# Side-chain changes in a nanobody designed against a polymerase nucleotidyl transferase domain-containing protein

The target was a polymerase nucleotidyl transferase domain-containing protein.

Target sequence: MKVDLTSLMAELKEGLQTLYGDRLKGLYLFGSYARHEADEESDVDVLVVLDRVDNYSQEIDRTGQMVSVLSLEHGVTISRVFATEQRWLEDQTMFFLNVREEAVPV

Starting nanobody, numbered sequentially along the chain: EVQLVESGGGLVQPGGSLTLSCAASGSTFGLDFMAWYRQAPGKKRELVAGITSGGGTEYMDSVKGRFTISRDNAKNSVYLQMNSLRAEDTAVYYCAALVLTGRARGYWGQGTLVTVSS

Structure prediction before any mutation:
């Protein structure tokens, strides 16, 4: 049973748009699904770009129910990372350098 | 389908208070996040306050301490208590809801106007 990635990403984007409104600045797929290397145990890795991230754990909590429901319904684990627009564009750590190389806009 | 109906808007003096109400009806199974957005003339719609089914809240910075979002899950209703109102709070306020059943789906009300003016 393969993940319907197109459907999952569309649902995730609609939910994030409702949760964040104009705070949502981008949504990107990265990791093994973006590299076309995913297997049945791979997480669906997404980068959620916001205007501000004052408290990272609050963004985790705010999205938790949606991510849980979508993960269950699509049979995958969704892994989410939050970043500000500035960090997404400018951060020079290995994580962001790697994500910028492979990320696919949703 | 879910229908959201807002009420409670009106004209109020600076420093005054209003309570907005929004009731969700229809296929409300899976109703999770409910929120108030607002849109002033010539501006983008912005998130004012949100509340999850578990009671977690979030507020835009300019309303923290003045506005309180609350929710009655039995009535599928969300409320916004607005205190210490200022002219910049003048906007059309929209109720929004996220329903998580089969797919994630966002619903919006038609809006209620709040005018803060002397």
């Amino acid at each position: 049973m393969k993940v319907d990635l197109t459907s999952l990403m569309a649902e995730l984007k609609e939910g994030l748009q409702t949760l964040y409104g104009d705070r949502l600045k981008g949504l990107y797929l990265f990791g093994s699904y973006a590299r076309h290397e995913a297997d049945e145990e791979s997480d669906v890795d997404v980068l959620v770009v916001l205007d501000r991230v004052d408290n990272y754990s609050q963004e985790i909590d705010r999205t938790g129910q949606m991510v849980s429901v979508l993960s269950l319904e699509h049979g995958v684990t969704i892994s989410r990372v939050f970043a500000t627009e500035q960090r997404w564009l400018e951060d020079q750590t290995m994580f962001f350098l790697n994500v910028r190389e492979e990320a696919v806009p949703v | 389908e879910v229908q959201l109906v807002e009420s409670g808007g009106g004209l109020v003096q600076p420093g005054g208070s209003l309570t907005l109400s929004c009731a969700a009806s229809g296929s409300t199974f899976g109703l999770d996040f409910m929120a108030w957005y607002r849109q002033a003339p010539g501006k983008k719609r912005e998130l004012v306050a949100g509340i999850t089914s578990g009671g977690g809240t979030e507020y835009m910075d300019s309303v923290k301490g003045r506005f309180t979002i609350s929710r009655d899950n039995a009535k599928n209703s969300v409320y916004l208590q607005m205190n210490s109102l200022r002219a910049e709070d003048t906007a059309v306020y929209y109720c929004a809801a996220l329903v998580l059943t089969g797919r994630a789906r966002g619903y919006w009300g038609q809006g209620t106007l709040v005018t803060v003016s002397s």

All structures and binding outcomes described here were computed, not measured.

(1) The first mutant, D32F in CDR1, came out far ahead of the starting design in the prediction. Both side chains rested against target Q65, and binder R105 gained a salt bridge to target E14. A neutral ring probably covered the glutamine better than a small carboxylate, which is costly to remove from water. D32F became the baseline.

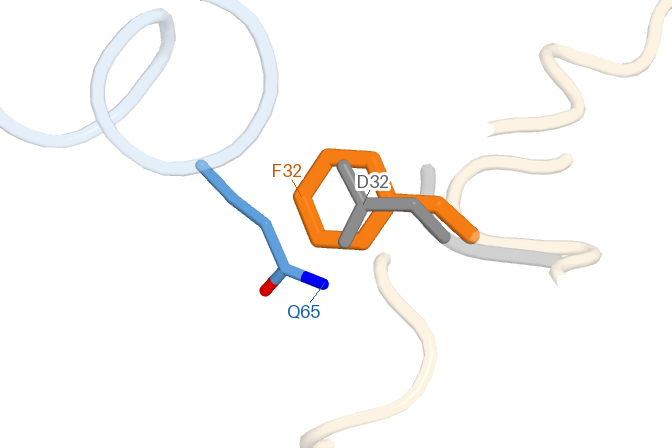
D32F beside target Q65, with the old side chain in gray, the new one in orange and the target in blue. Here and below, any dashes link polar atoms that lie close in one sampled model; the text follows the consensus of the predictions, so the two can differ.

(2) F32L was strongly disfavored by the calculation. Whereas phenylalanine had lain against target Q65, the leucine mutant could not be placed reliably on the target, suggesting that hydrophobicity alone was insufficient here.

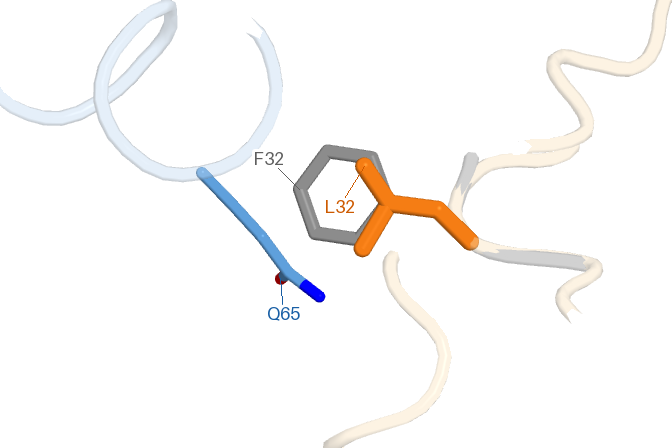
F32L with target Q65.

(3) R103D, in CDR3, fell far behind in the prediction. The residue still touched target E11 but now brought a negative charge next to it, and the salt bridge from binder R105 to target E14 disappeared. Repulsion from this acidic stretch of helix was the likely cause.

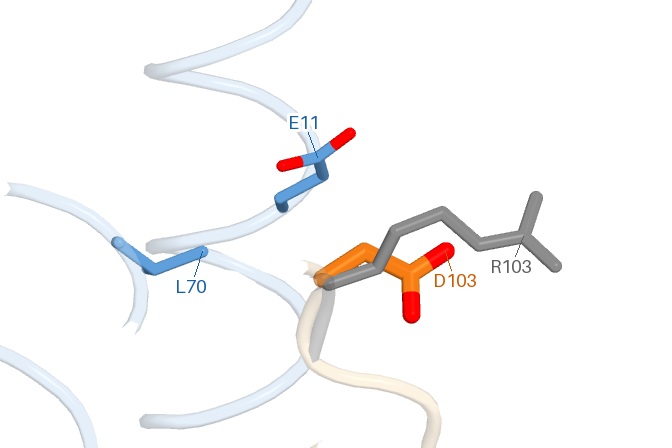
R103D with target E11 and L70.

(4) The calculation heavily disfavored L98Y in CDR3. Leucine had fitted against target G15, T18 and L19, whereas tyrosine gave no dependable binding arrangement. Its longer, polar-tipped ring may not have fitted so close to the helix.

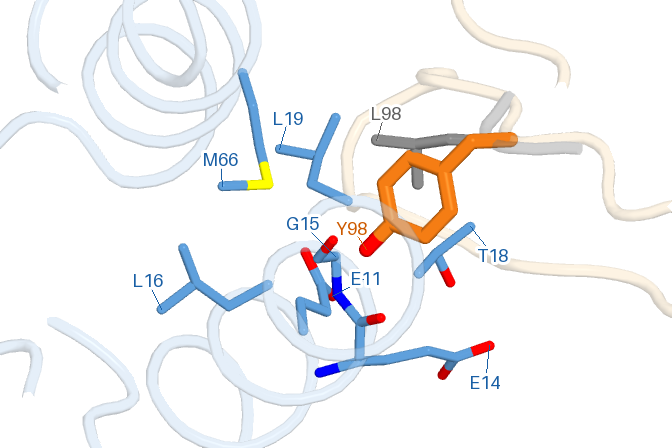
L98Y laid onto the baseline pose, near target G15, T18, L19 and M66.

(5) G106N, also in CDR3, came out behind in the prediction. Glycine's backbone hydrogen bond to target E14 gave way to asparagine contacts with target E14 and T18, including a hydrogen bond to T18. Binder L47 also reached target Y20, but binder L98 lost target T18 and binder R105 lost its salt bridge. The added side chain apparently disturbed more than it contributed.

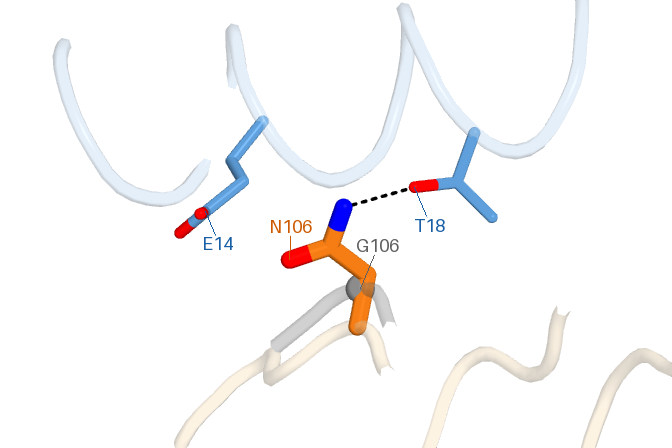
G106N with target E14 and T18.

(6) F32M was disfavored by the calculation. Methionine met target Q65 just as phenylalanine had, so the contacts did not explain the difference. A flexible chain may have been a poorer partner than a rigid, flat ring.

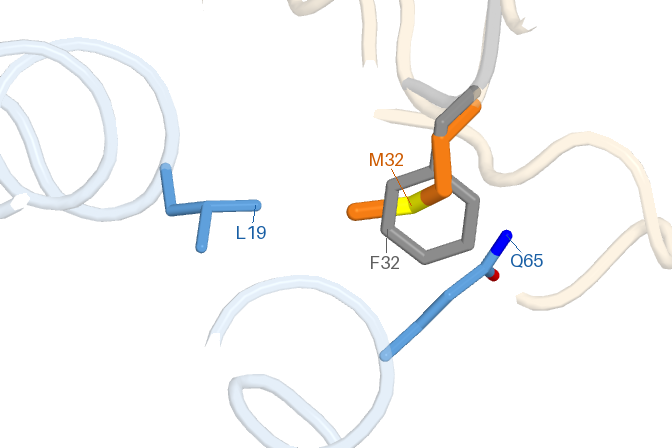
F32M with target L19 and Q65.

(7) With E58F in CDR2, the nanobody finished far behind in the prediction. Glutamate had lain against target R62 and formed a salt bridge with it, while the mutant yielded no trustworthy complex. This basic patch probably needed an opposite charge more than a hydrophobic surface.

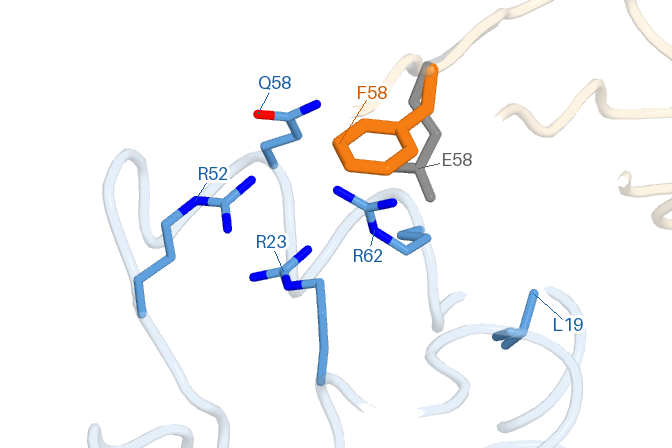
E58F laid onto the baseline pose, near target R23, R52 and R62.

(8) R105N in CDR3 was strongly disfavored by the calculation. It removed the positive charge that had paired with target E14, and the nanobody's placement became uncertain. Weaker attraction to the acidic helix or an altered loop shape could have been responsible.

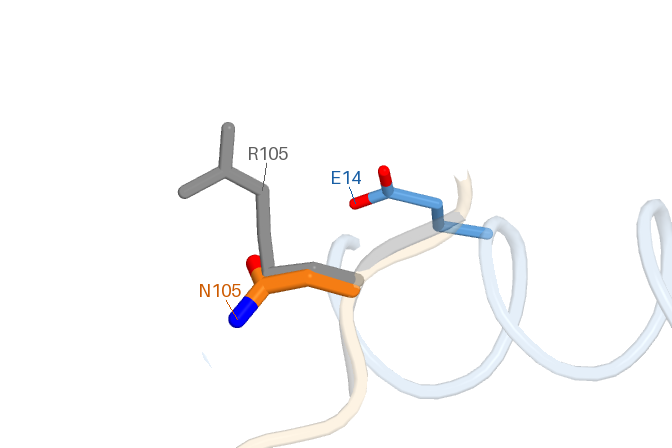
R105N with target E14.

(9) The neighboring change, A104Y, came out far behind in the prediction. Alanine's methyl group had nestled against target M66 and L70, but no reliable arrangement emerged with tyrosine. The ring was plausibly too large for that hydrophobic space.

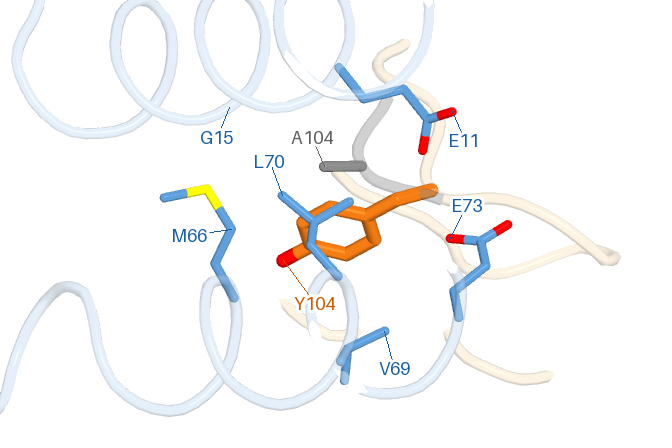
A104Y with target residues including M66, V69, L70 and E73.

(10) A104G was heavily disfavored by the calculation. Glycine gave up the contacts with target M66 and L70 and only grazed target E14, which lost its salt bridge to binder R105. Removing the methyl group probably left a gap and may have loosened the loop.

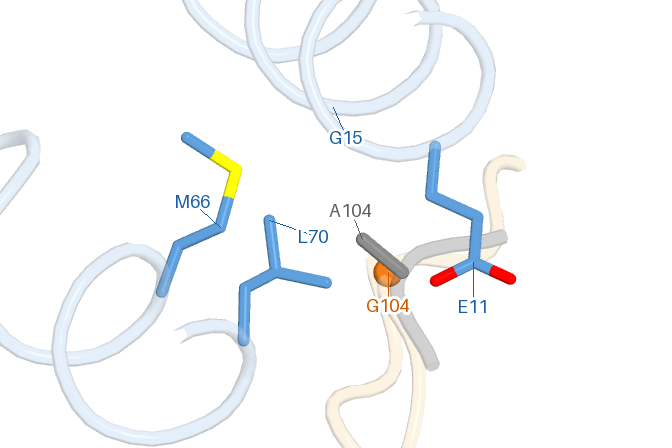
A104G with target E11, G15, M66 and L70.

(11) F32Y came out ahead in the prediction. The ring stayed against target Q65, and the added hydroxyl could account for a new hydrogen bond to the backbone of target R62, the likely source of the gain. Binder R105 lost its salt bridge to target E14, so that pairing was evidently not indispensable. This mutant became the baseline, with Y32 carried forward.

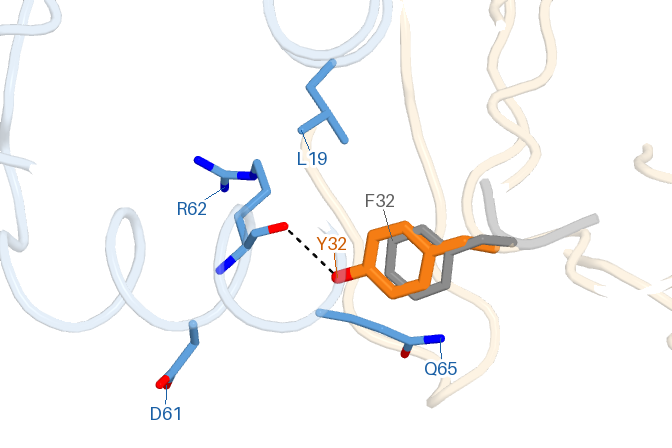
F32Y with target L19, D61, R62 and Q65.

(12) The calculation strongly disfavored F33Y in CDR1. Phenylalanine had sat against target T18 and L19, whereas the mutant had no well-defined position on the target. Unlike at binder position 32, the hydroxyl may have found neither room nor a hydrogen-bonding partner.

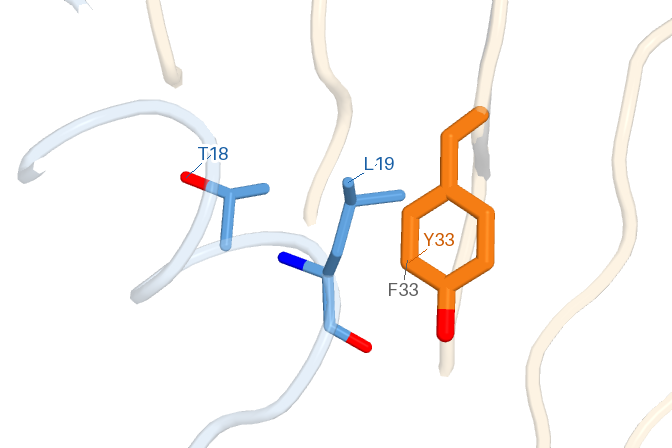
F33Y laid onto the baseline pose, with target T18 and L19.

(13) S53F in CDR2 fell behind the baseline in the prediction. Serine had only brushed target Q65, and phenylalanine made no lasting contact with the target. The contacts offered little explanation, although the change may have left a hydrophobic ring exposed with nothing gained.

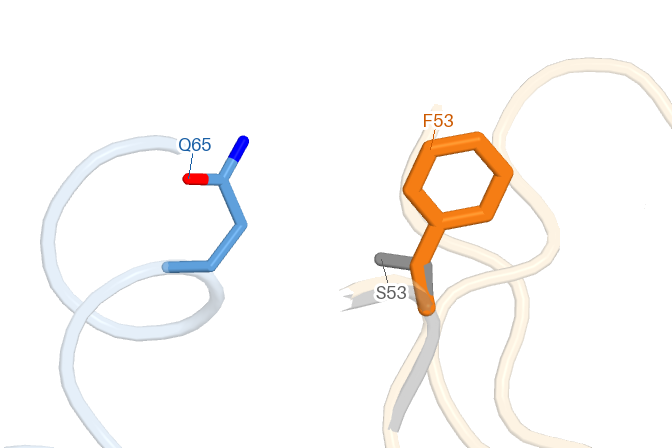
S53F with target Q65.

(14) F33K put the nanobody far behind in the prediction. Without the ring against target T18 and L19, no convincing complex was obtained. Together with F33Y, this suggested that the site tolerated polar or charged groups poorly.

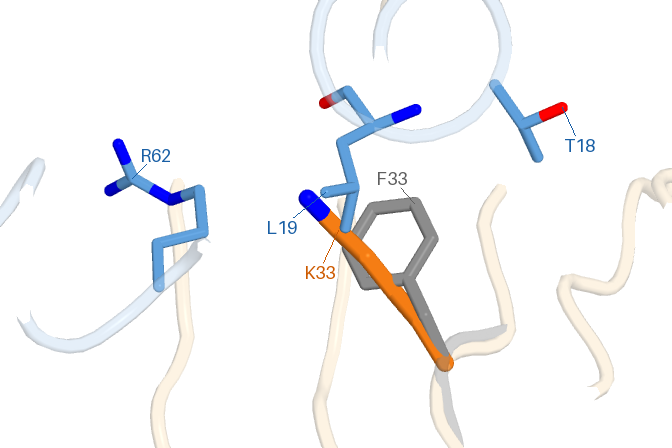
F33K laid onto the baseline pose, with target T18, L19 and R62.

(15) G106H was disfavored by a wide margin in the calculation. Histidine touched target E14 but lacked glycine's backbone hydrogen bond to it. Binder Y37 and L47 lost their hydrogen bonds to target G21 and D22, respectively, and binder L98 parted from target T18. Binder R103 gained contact and a salt bridge with target E73, which apparently could not offset a wider shift forced by the bulky side chain.

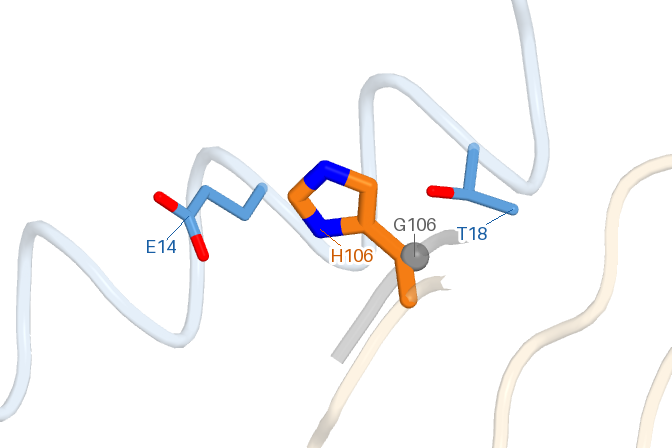
G106H with target E14 and T18.

(16) A104S came out far behind in the prediction. Alanine had contacted target M66 and L70, while the serine mutant could not be positioned with confidence. Because serine is only slightly larger, its polarity was the more probable problem beside these nonpolar residues.

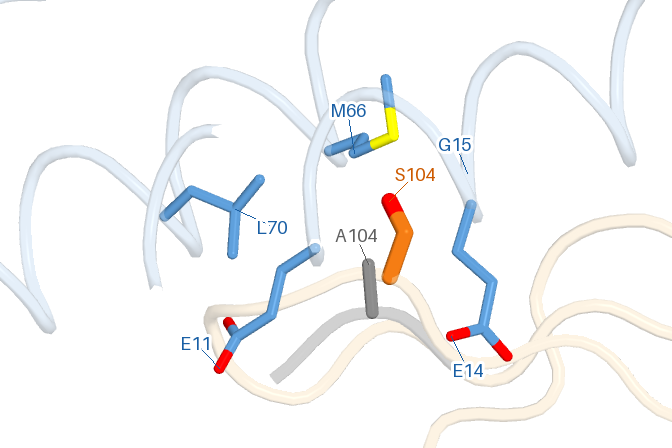
A104S laid onto the baseline pose, near target E14, G15, M66 and L70.

(17) The calculation heavily disfavored A104H. Histidine exchanged the contacts with target M66 and L70 for a hydrogen bond to target E14. Binder R105 gained salt bridges to target E11 and E73 and a backbone hydrogen bond to target E14, while binder R103 left target E11. These polar interactions, which compete with water, seemed a poor substitute for alanine's close hydrophobic fit.

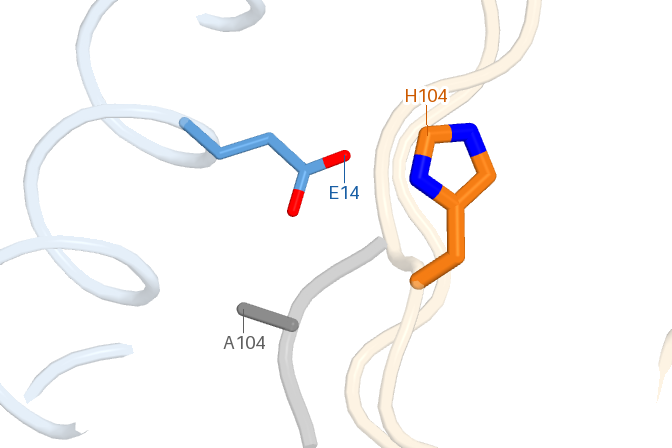
A104H with target E14, the baseline nanobody laid onto the mutant's pose.

(18) Y32R finished far behind in the prediction. Tyrosine had covered target Q65 and bonded to the backbone of target R62, whereas arginine left the binding arrangement unresolved. Loss of the aromatic ring, perhaps compounded by a positive charge near target R62, was a plausible reason.

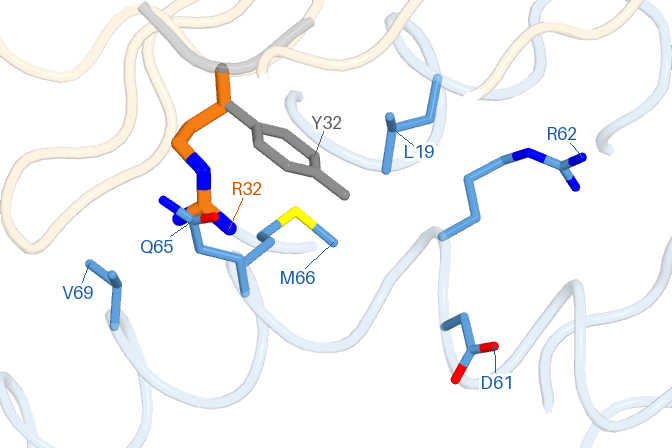
Y32R laid onto the baseline pose, near target D61, R62, Q65 and M66.

The best design overall was mutant 11, which came out far ahead of the starting nanobody in the prediction. Its only net change was D32Y, reached through D32F and then F32Y.

Final sequence: EVQLVESGGGLVQPGGSLTLSCAASGSTFGLYFMAWYRQAPGKKRELVAGITSGGGTEYMDSVKGRFTISRDNAKNSVYLQMNSLRAEDTAVYYCAALVLTGRARGYWGQGTLVTVSS

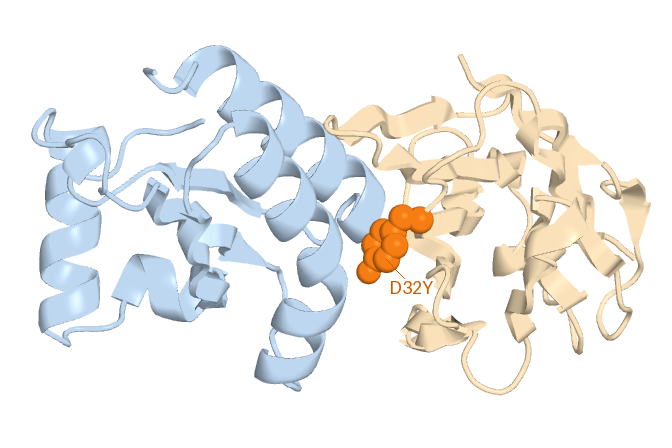
The final complex, with the target in pale blue, the nanobody in pale orange and the side chain introduced by D32Y as orange spheres.

Against this target, the predictions favored an aromatic ring at binder position 32 lying on target Q65, preferably tyrosine, which also bonded to the backbone of target R62. They favored closely fitting nonpolar side chains against the target helices: binder F33 on target T18 and L19, binder L98 on target G15, T18 and L19, and the small binder A104 on target M66 and L70. Glycine was preferred at binder position 106, where the backbone bonded to target E14. Binder Y37 bonded to the backbone of target Q17, T18 and G21, and binder L100 lay on target Q65, M66 and V69, but neither was varied.

The calculation also favored complementary charges, with binder E58 facing target R23 and R62, and binder R103 and R105 kept near the acidic helix bearing target E11 and E14, although R105 was tested only before its salt bridge was lost. The changes to avoid, according to the predictions, were non-aromatic residues at binder position 32, polar groups at 33, added bulk at 53, 98 or 106, anything larger, smaller or more polar than alanine at 104, and removal or reversal of those charges. New hydrogen bonds and salt bridges were not favored when they came at the expense of the existing hydrophobic fit.